# Nanobody variants against Protein yippee-like 3

The starting design is a 121-residue nanobody with no reliably predicted position on its target, Protein yippee-like 3 from Clupeocephala. All structures and binding outcomes here are computed, and none is measured.

Target sequence: MVKLTKAKTFQAYLDSCHRRYSCVHCRAHLANHDDLISKSFQGSQGRAYLFNSVVNVGCGPAEERLLLTGLHAVADIYCENCHTTLGWKYEQAFELSQKYKEGKYIIELSHMIKDNGWD

Starting nanobody: DVQLVESGGGLVQPGGSLRLSCAASGFTISTYYMGWFRQAPGKEREFIGSIIGIEGSIFYAVSEKGRFTISRDNSKNTLYLQMNSLRPEDTAVYYCAAAEEGARVDELQYWGQGTLVTVSS

This is the structural model for those sequences.
């Protein structure tokens, strides 16, 4: 513990978003609903959503994982504000039909809440 | 409730063929990702391949190239595994499984009870 590095505070705000998702633990903003690609994903903790982009999210190292859709390189992702696990990022898809997911983010529903503009 | 029921297993001679069926109820198979697995006696369960979502793209595990074909019939809500050129090492209980996209093959939510395939001379 020779270096003390402050965690990045909650840096990006989605205040102009009509509908947003936030971290269930710390309420850091995570994603704009307009960046939602699909609701039909499954993580280890239940249903998950695929987003085109996210904010306030850090990535771990990429690792290969065998999914029902074939081999992928994925990195676990976490909230940069409170460090809770969120889901994963697709770094590489080895099947051509799956390459549309590269650079996209999965957040499991159990780790996020809807906290603005929802009806 | 979700249910998967495999059928079509049995005794077959080496070089023979079988078609396995997986009848699904409680959900529409075209909205899920489905796969075939097998478990030989004393071995870990092995992933064979999957059929993906509405577009129906198929992924096969590398070891299964050329002998096995996955297909489905959405009107019957049924997944199929066509197995050709069967060998004694294909003897196993065959399972179908389902999950939404993103699921790891070792963390699937829904499984059938399995159908036994025995390949013996």
């Amino acid at each position: 513990m020779v270096k003390l590095t402050k965690a990045k505070t909650f840096q990006a705000y989605l205040d102009s978003c009509h509908r947003r998702y936030s971290c269930v633990h710390c309420r850091a903003h995570l994603a704009n609903h307009d960046d939602l690609i699909s609701k039909s994903f499954q993580g280890s903790q239940g249903r998950a959503y695929l987003f085109n982009s996210v904010v306030n999210v850090g990535c771990g190292p990429a690792e290969e994982r065998l999914l029902l859709t074939g081999l992928h390189a994925v990195a676990d992702i976490y909230c940069e504000n409170c460090h809770t696990t969120l889901g994963w990022k697709y770094e590489q898809a080895f099947e051509l039909s799956q390459k549309y997911k590269e650079g996209k983010y999965i957040i499991e529903l159990s780790h996020m809440i809807k906290d603005n503009g929802w009806d | 409730d979700v249910q998967l029921v495999e059928s079509g297993g049995g005794l077959v001679q080496p070089g023979g063929s079988l078609r396995l069926s997986c009848a699904a109820s409680g959900f529409t198979i075209s909205t899920y990702y489905m796969g075939w697995f097998r478990q030989a006696p004393g071995k870990e369960r092995e992933f064979i391949g999957s059929i993906i979502g509405i577009e129906g793209s198929i992924f096969y595990a590398v070891s299964e190239k050329g002998r096995f074909t996955i297909s489905r019939d959405n009107s019957k809500n049924t997944l199929y595994l066509q197995m050709n050129s069967l060998r004694p090492e294909d003897t196993a209980v065959y399972y179908c499984a389902a999950a939404e996209e993103g699921a790891r093959v070792d963390e699937l939510q829904y499984w059938g009870q399995g159908t036994l395939v025995t390949v013996s001379s």

Numbering runs sequentially along each chain, without an antibody scheme. Each mutant is compared with the baseline, the best design so far.

## S to N at position 57, F to S at 59, A to N at 103

The binder's S57 and F59 lie in CDR2 and A103 in CDR3, its second and third binding loops, with no assignable contacts. The mutant is predicted to bind more weakly. Its placement is also uncertain, so contacts cannot explain why.

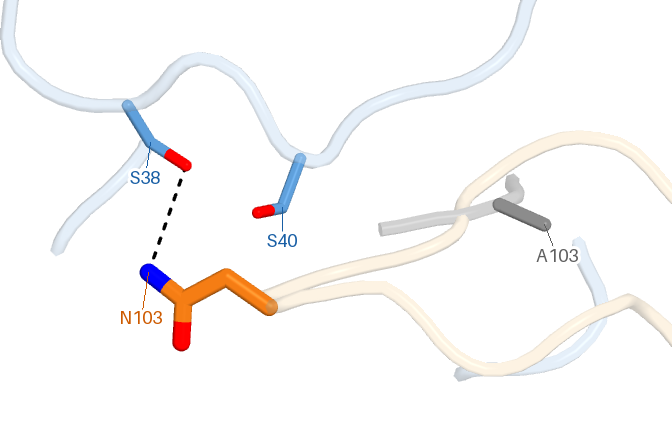
A to N at position 103 near target S38 and S40, with the old binder overlaid on the new pose (old side chain gray, new orange, target blue). Here and below, any dashes link polar atoms that lie close in one sampled model; the discussion ignores those that don't recur across predictions.

## R to K at position 104

The binder's R104, in CDR3, has no dependable partner. This replacement is expected to hurt. Lysine keeps the positive charge, but no trustworthy interface shows what else changes.

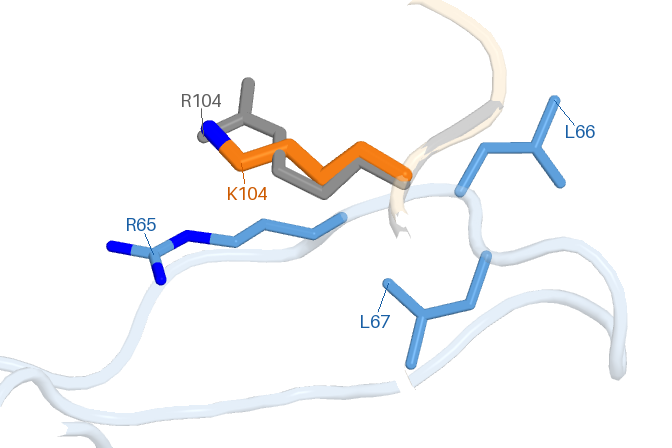
R to K at position 104, with target R65, L66 and L67.

## T to S at position 28, I to S at 52, V to Y at 105

These positions span CDR1, CDR2 and CDR3, and their contacts are unknown. Together the replacements are predicted to impair binding. The complex stays unsettled.

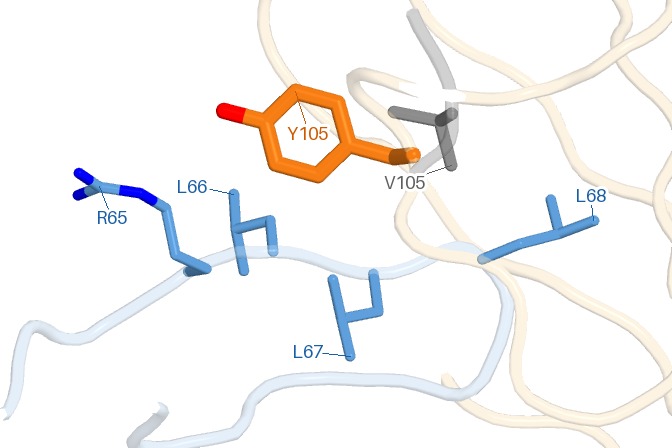
V to Y at position 105, beside target R65 through L68.

## V to Y at position 105

Here the binder's V105, still without defined contacts, changes alone. Weaker binding is predicted. The larger aromatic side chain brings no clear placement, leaving the cause open.

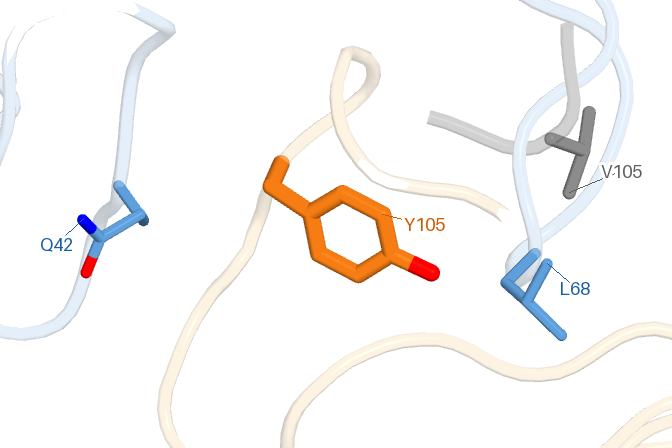
V to Y at position 105 near target Q42 and L68, with the old binder overlaid on the new pose.

## E to L at position 100

The binder's E100 is an acidic CDR3 residue with no established partner. The mutant is predicted to bind more tightly and becomes the baseline. A defined interface appears: L100 rests against target F41, Q42 and R47, and its backbone hydrogen bonds to Q42. Leucine probably suits the aromatic ring and neighboring carbon chains better than glutamate, whose charge is costly to shield from water.

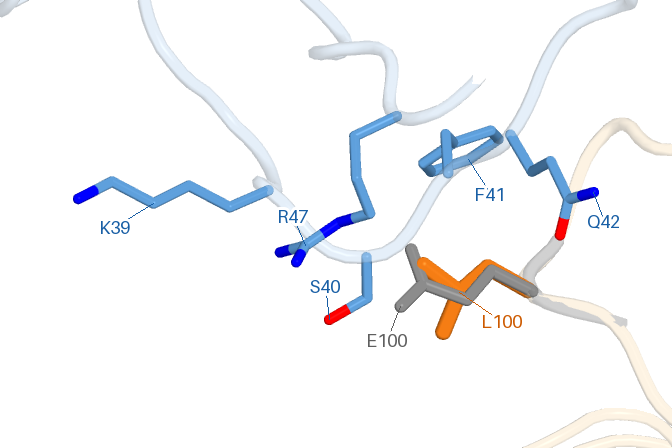
E to L at position 100, with target F41, Q42 and R47.

## G to N at position 102

In CDR3, G102 grazes target F41, Q42, L67, W88 and Y90. Asparagine is expected to hurt. The binder loses its defined placement, perhaps because this spot needs glycine's small size or backbone freedom.

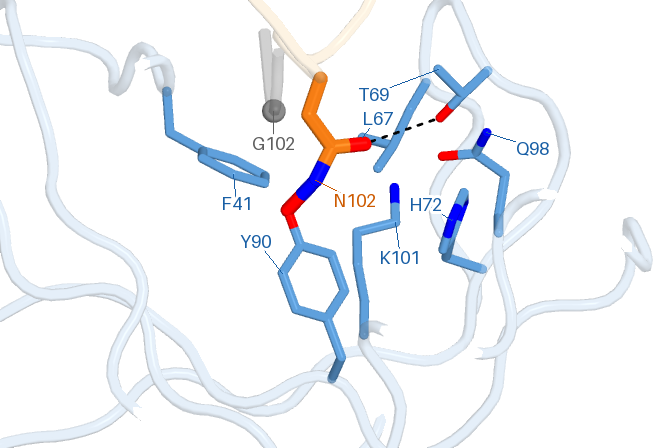
G to N at position 102, with target F41, L67 and Y90.

## E to N at position 55

The binder's E55, in CDR2, makes no lasting target contact. Predicted binding is essentially unchanged, and the baseline stays. N55 also finds no steady partner, which likely explains why removing the charge matters little.

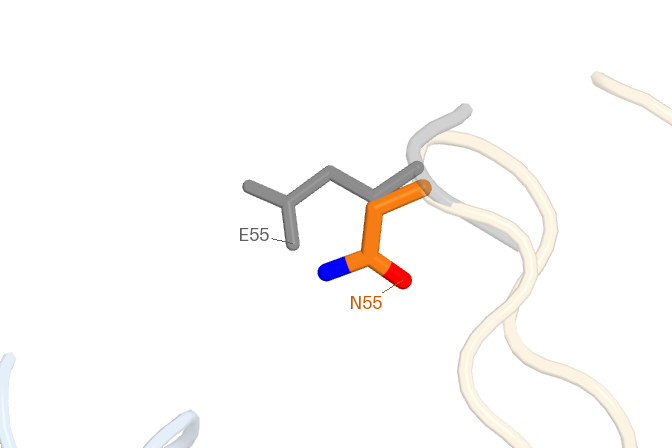
E to N at position 55, with no target residue close enough to draw.

## A to K at position 99, A to G at 103, R to Y at 104

Within CDR3, A99 brushes target Q42 and L68, while A103 hydrogen bonds with both, backbone to backbone. The binder's R104 lies against target L67 and the similarly charged R65. This mutant is predicted to bind far more weakly. No reliable arrangement survives. Lysine might crowd the loop or glycine loosen it, but the effects cannot be separated.

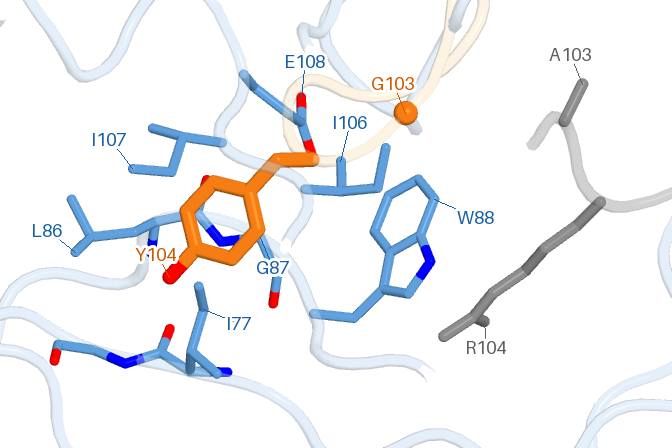
R to Y at position 104 and A to G at 103, overlaid on the earlier pose, with target I77, Y78 and W88.

## L to K at position 100, G to D at 102, A to G at 103

The binder's L100 meets target F41, Q42 and R47, its G102 skims the nearby surface, and its A103 bonds to the target backbone. The combination is predicted to impair binding. Placement becomes uncertain, possibly because the new charges suit this partly hydrophobic surface poorly.

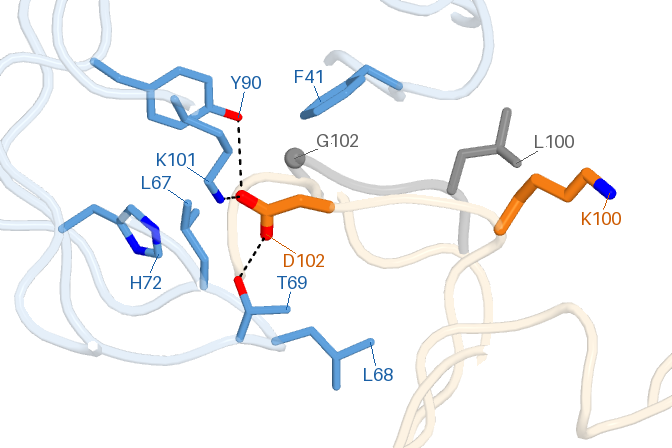
G to D at position 102 and L to K at 100, with target F41, L67 and L68.

## Y to S at position 33, R to Y at 104, V to Y at 105

In CDR1, Y33 touches target L68 and T69. The binder's R104 meets target R65 and L67, and its V105 covers target L66 through L68. Much weaker binding is predicted. The interface is no longer well defined, plausibly because several supports along one target stretch change together.

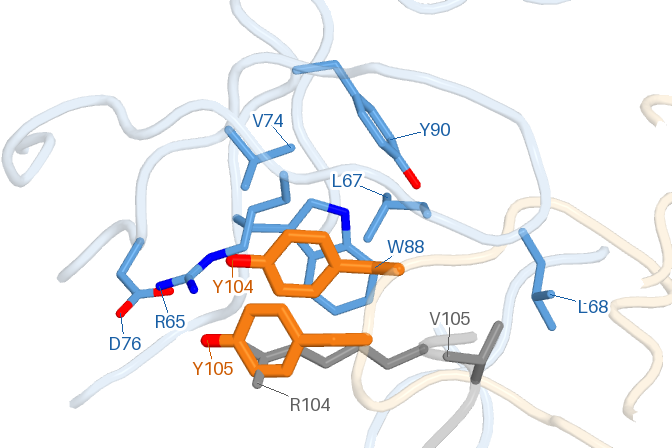
R to Y at position 104 and V to Y at 105, with target R65, L67 and L68.

## I to T at position 58, V to Y at 105

The binder's I58, in CDR2, has no persistent contact, whereas its V105 sits against target L66 through L68. The pair is expected to hurt greatly. The mutant cannot be placed reliably. Tyrosine may fit poorly in this background, although an indirect effect of threonine is possible.

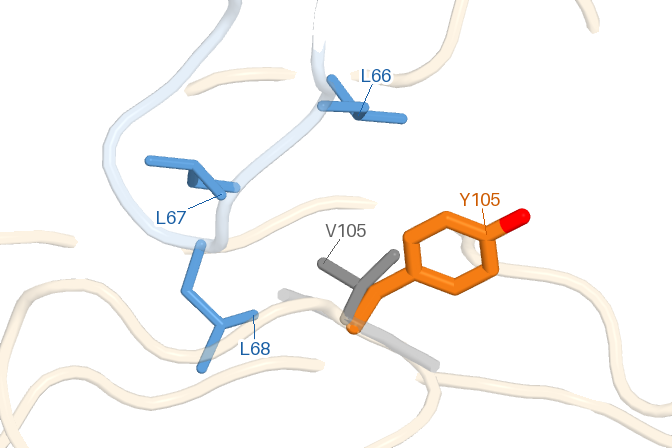
V to Y at position 105, with target L66, L67 and L68.

## Y to T at position 33, E to N at 55, L to P at 108

The binder's Y33 contacts target L68 and T69, its E55 is unengaged, and its L108, in CDR3, also meets target L68. This mutant is predicted to bind far more tightly, and all three replacements enter the baseline.

T33 and P108 both lie against target L68, and N55 just reaches target S97. Binder A103 gains packing against target Q42, and binder E107 a hydrogen bond to target S44, while binder S50 loses its packing against L68. Smaller side chains around that leucine may let the loops settle better, though no replacement can be credited individually.

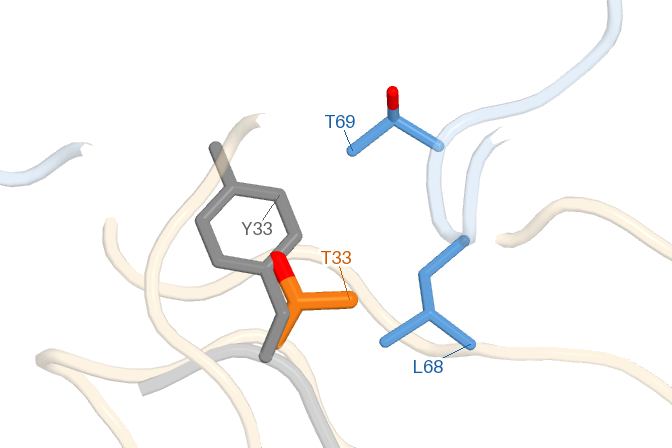
Y to T at position 33, with target L68 and T69.

## T to M at position 33

The binder's T33 rests on target L68. Methionine is predicted to impair binding. It reaches target T69 as well, and binder A103 and E107 gain contacts with target L68 and Q42, respectively. However, binder F59 leaves target L66, and binder V105 loses its backbone bond to L66 and its packing against target L67. The longer side chain may shift the binder away from that edge, so a local gain can cost contacts elsewhere.

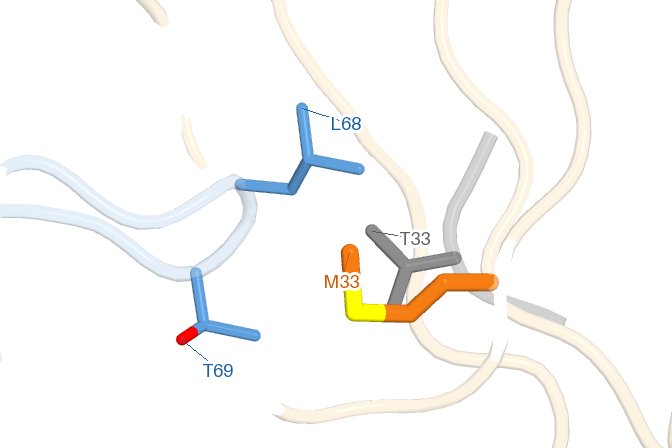
T to M at position 33, with target L68 and T69.

## I to S at position 52, V to Y at 105

The binder's I52 touches target T69. Its V105 lies along target L66 through L68, bonding backbone to backbone with L66. The pair is expected to help greatly and is carried forward.

S52 only brushes target T69 and Q98, while Y105 keeps the bond and packing at target L66. Binder N55 now hydrogen bonds to the backbone of target S97, and binder S57 to target S97 and Q98. Bonds from binder E101 to target Y100 and binder E107 to target S44 disappear. Serine may let CDR2 approach the target helix, but neither replacement is isolated here. Both appeared in an unfavorable mutant of the starting design, which suggests that their value depends on the surrounding sequence.

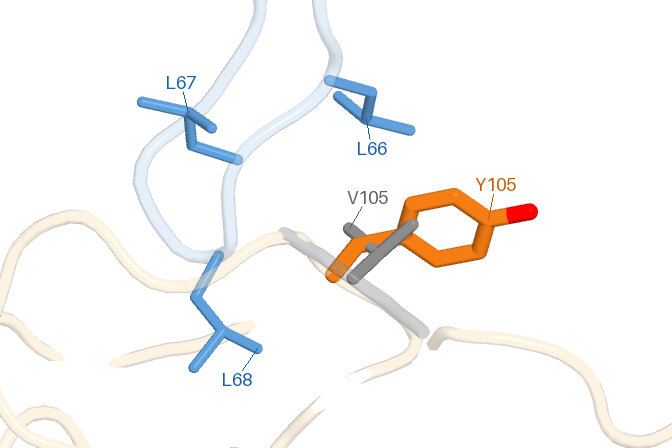
V to Y at position 105, beside target L66, L67 and L68.

## T to S at position 33, S to N at 57, A to G at 99

Binder T33 meets target L68, binder S57 hydrogen bonds to target S97 and Q98, and binder A99 grazes target Q42 and L68. Binding is predicted to weaken sharply. S33 and G99 keep the same partners, and binder S50 regains packing against L68, but N57 merely leans on S97. The lost hydrogen bonds are a plausible cause, though the other replacements may contribute.

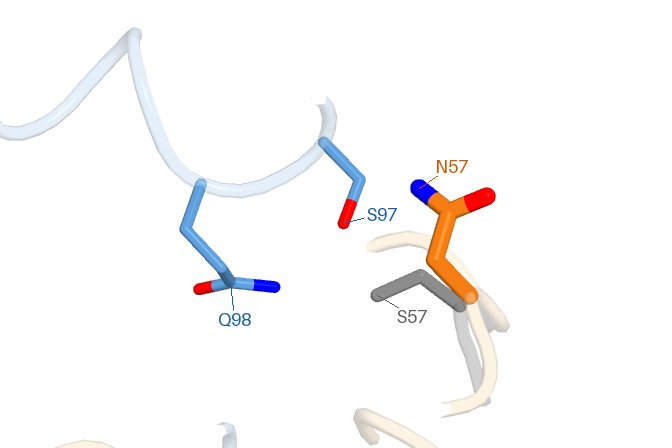
S to N at position 57, with target S97 and Q98.

## L to W at position 100, E to V at 101, Y to L at 105

Binder L100 covers target S40 through Q42 and R47, and binder Y105 holds target L66. In CDR3, E101 bonds to the backbone of target S40 and Q42, touches F41, hydrogen bonds to T69 and forms a salt bridge with target K101. The replacements are predicted to impair binding severely. The binder has no dependable position afterward. Valine cannot supply glutamate's polar side-chain interactions, and tryptophan may be too bulky, but their shares are unknown.

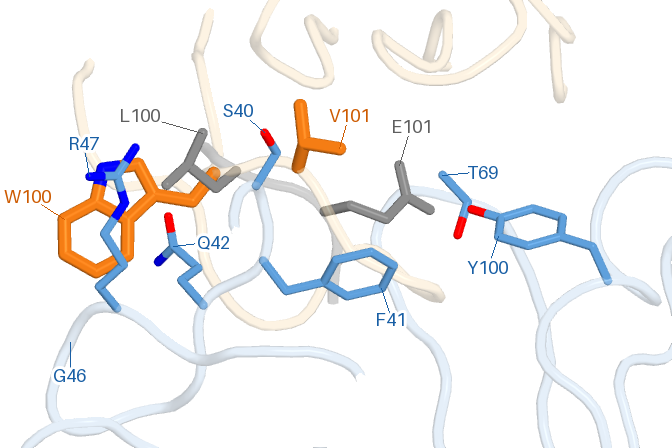
E to V at position 101 and L to W at 100, overlaid on the earlier pose, with target F41, Q42, R47 and T69.

## The resulting design and what the target favors

The best design is the baseline formed by I to S at position 52 and V to Y at 105, which also carries T33, N55, L100 and P108. It is predicted to bind far more tightly than the start, with a confidently modelled interface.

Final nanobody: DVQLVESGGGLVQPGGSLRLSCAASGFTISTYTMGWFRQAPGKEREFIGSISGINGSIFYAVSEKGRFTISRDNSKNTLYLQMNSLRPEDTAVYYCAAALEGARYDEPQYWGQGTLVTVSS

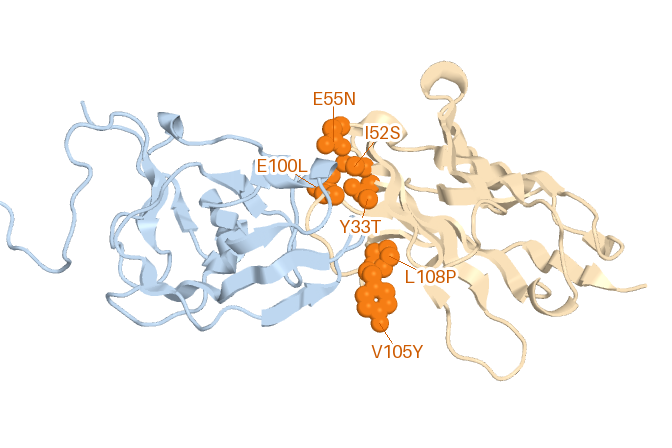
The final complex, with the target pale blue, the binder pale orange and side chains that differ from the start as orange spheres.

The predictions favor a CDR3 that bonds to the target backbone at S40, Q42, L66 and L68. In that binder loop, leucine at 100 and glycine at 102 have support from single replacements. Glutamate at 101, facing target K101, and alanine at 103 are supported by contacts and combined mutants. Tyrosine at 105 is favored only in the later background, alongside serine at 52.

Target L68 is a hydrophobic focus, met by binder T33 and framework F37 and F47, with compact threonine preferred over methionine. In CDR2, hydrophobic I54 covers target F41 and Y100, and aromatic F59 covers target L66, T69, G70 and E95. Small polar residues at binder positions 55 and 57 supply hydrogen bonds to the target helix.

The predictions argue against charge at binder position 100, larger residues at 102 and combinations that disturb the bonds made by 57 or 101. They also favor judging each replacement in the sequence that will carry it.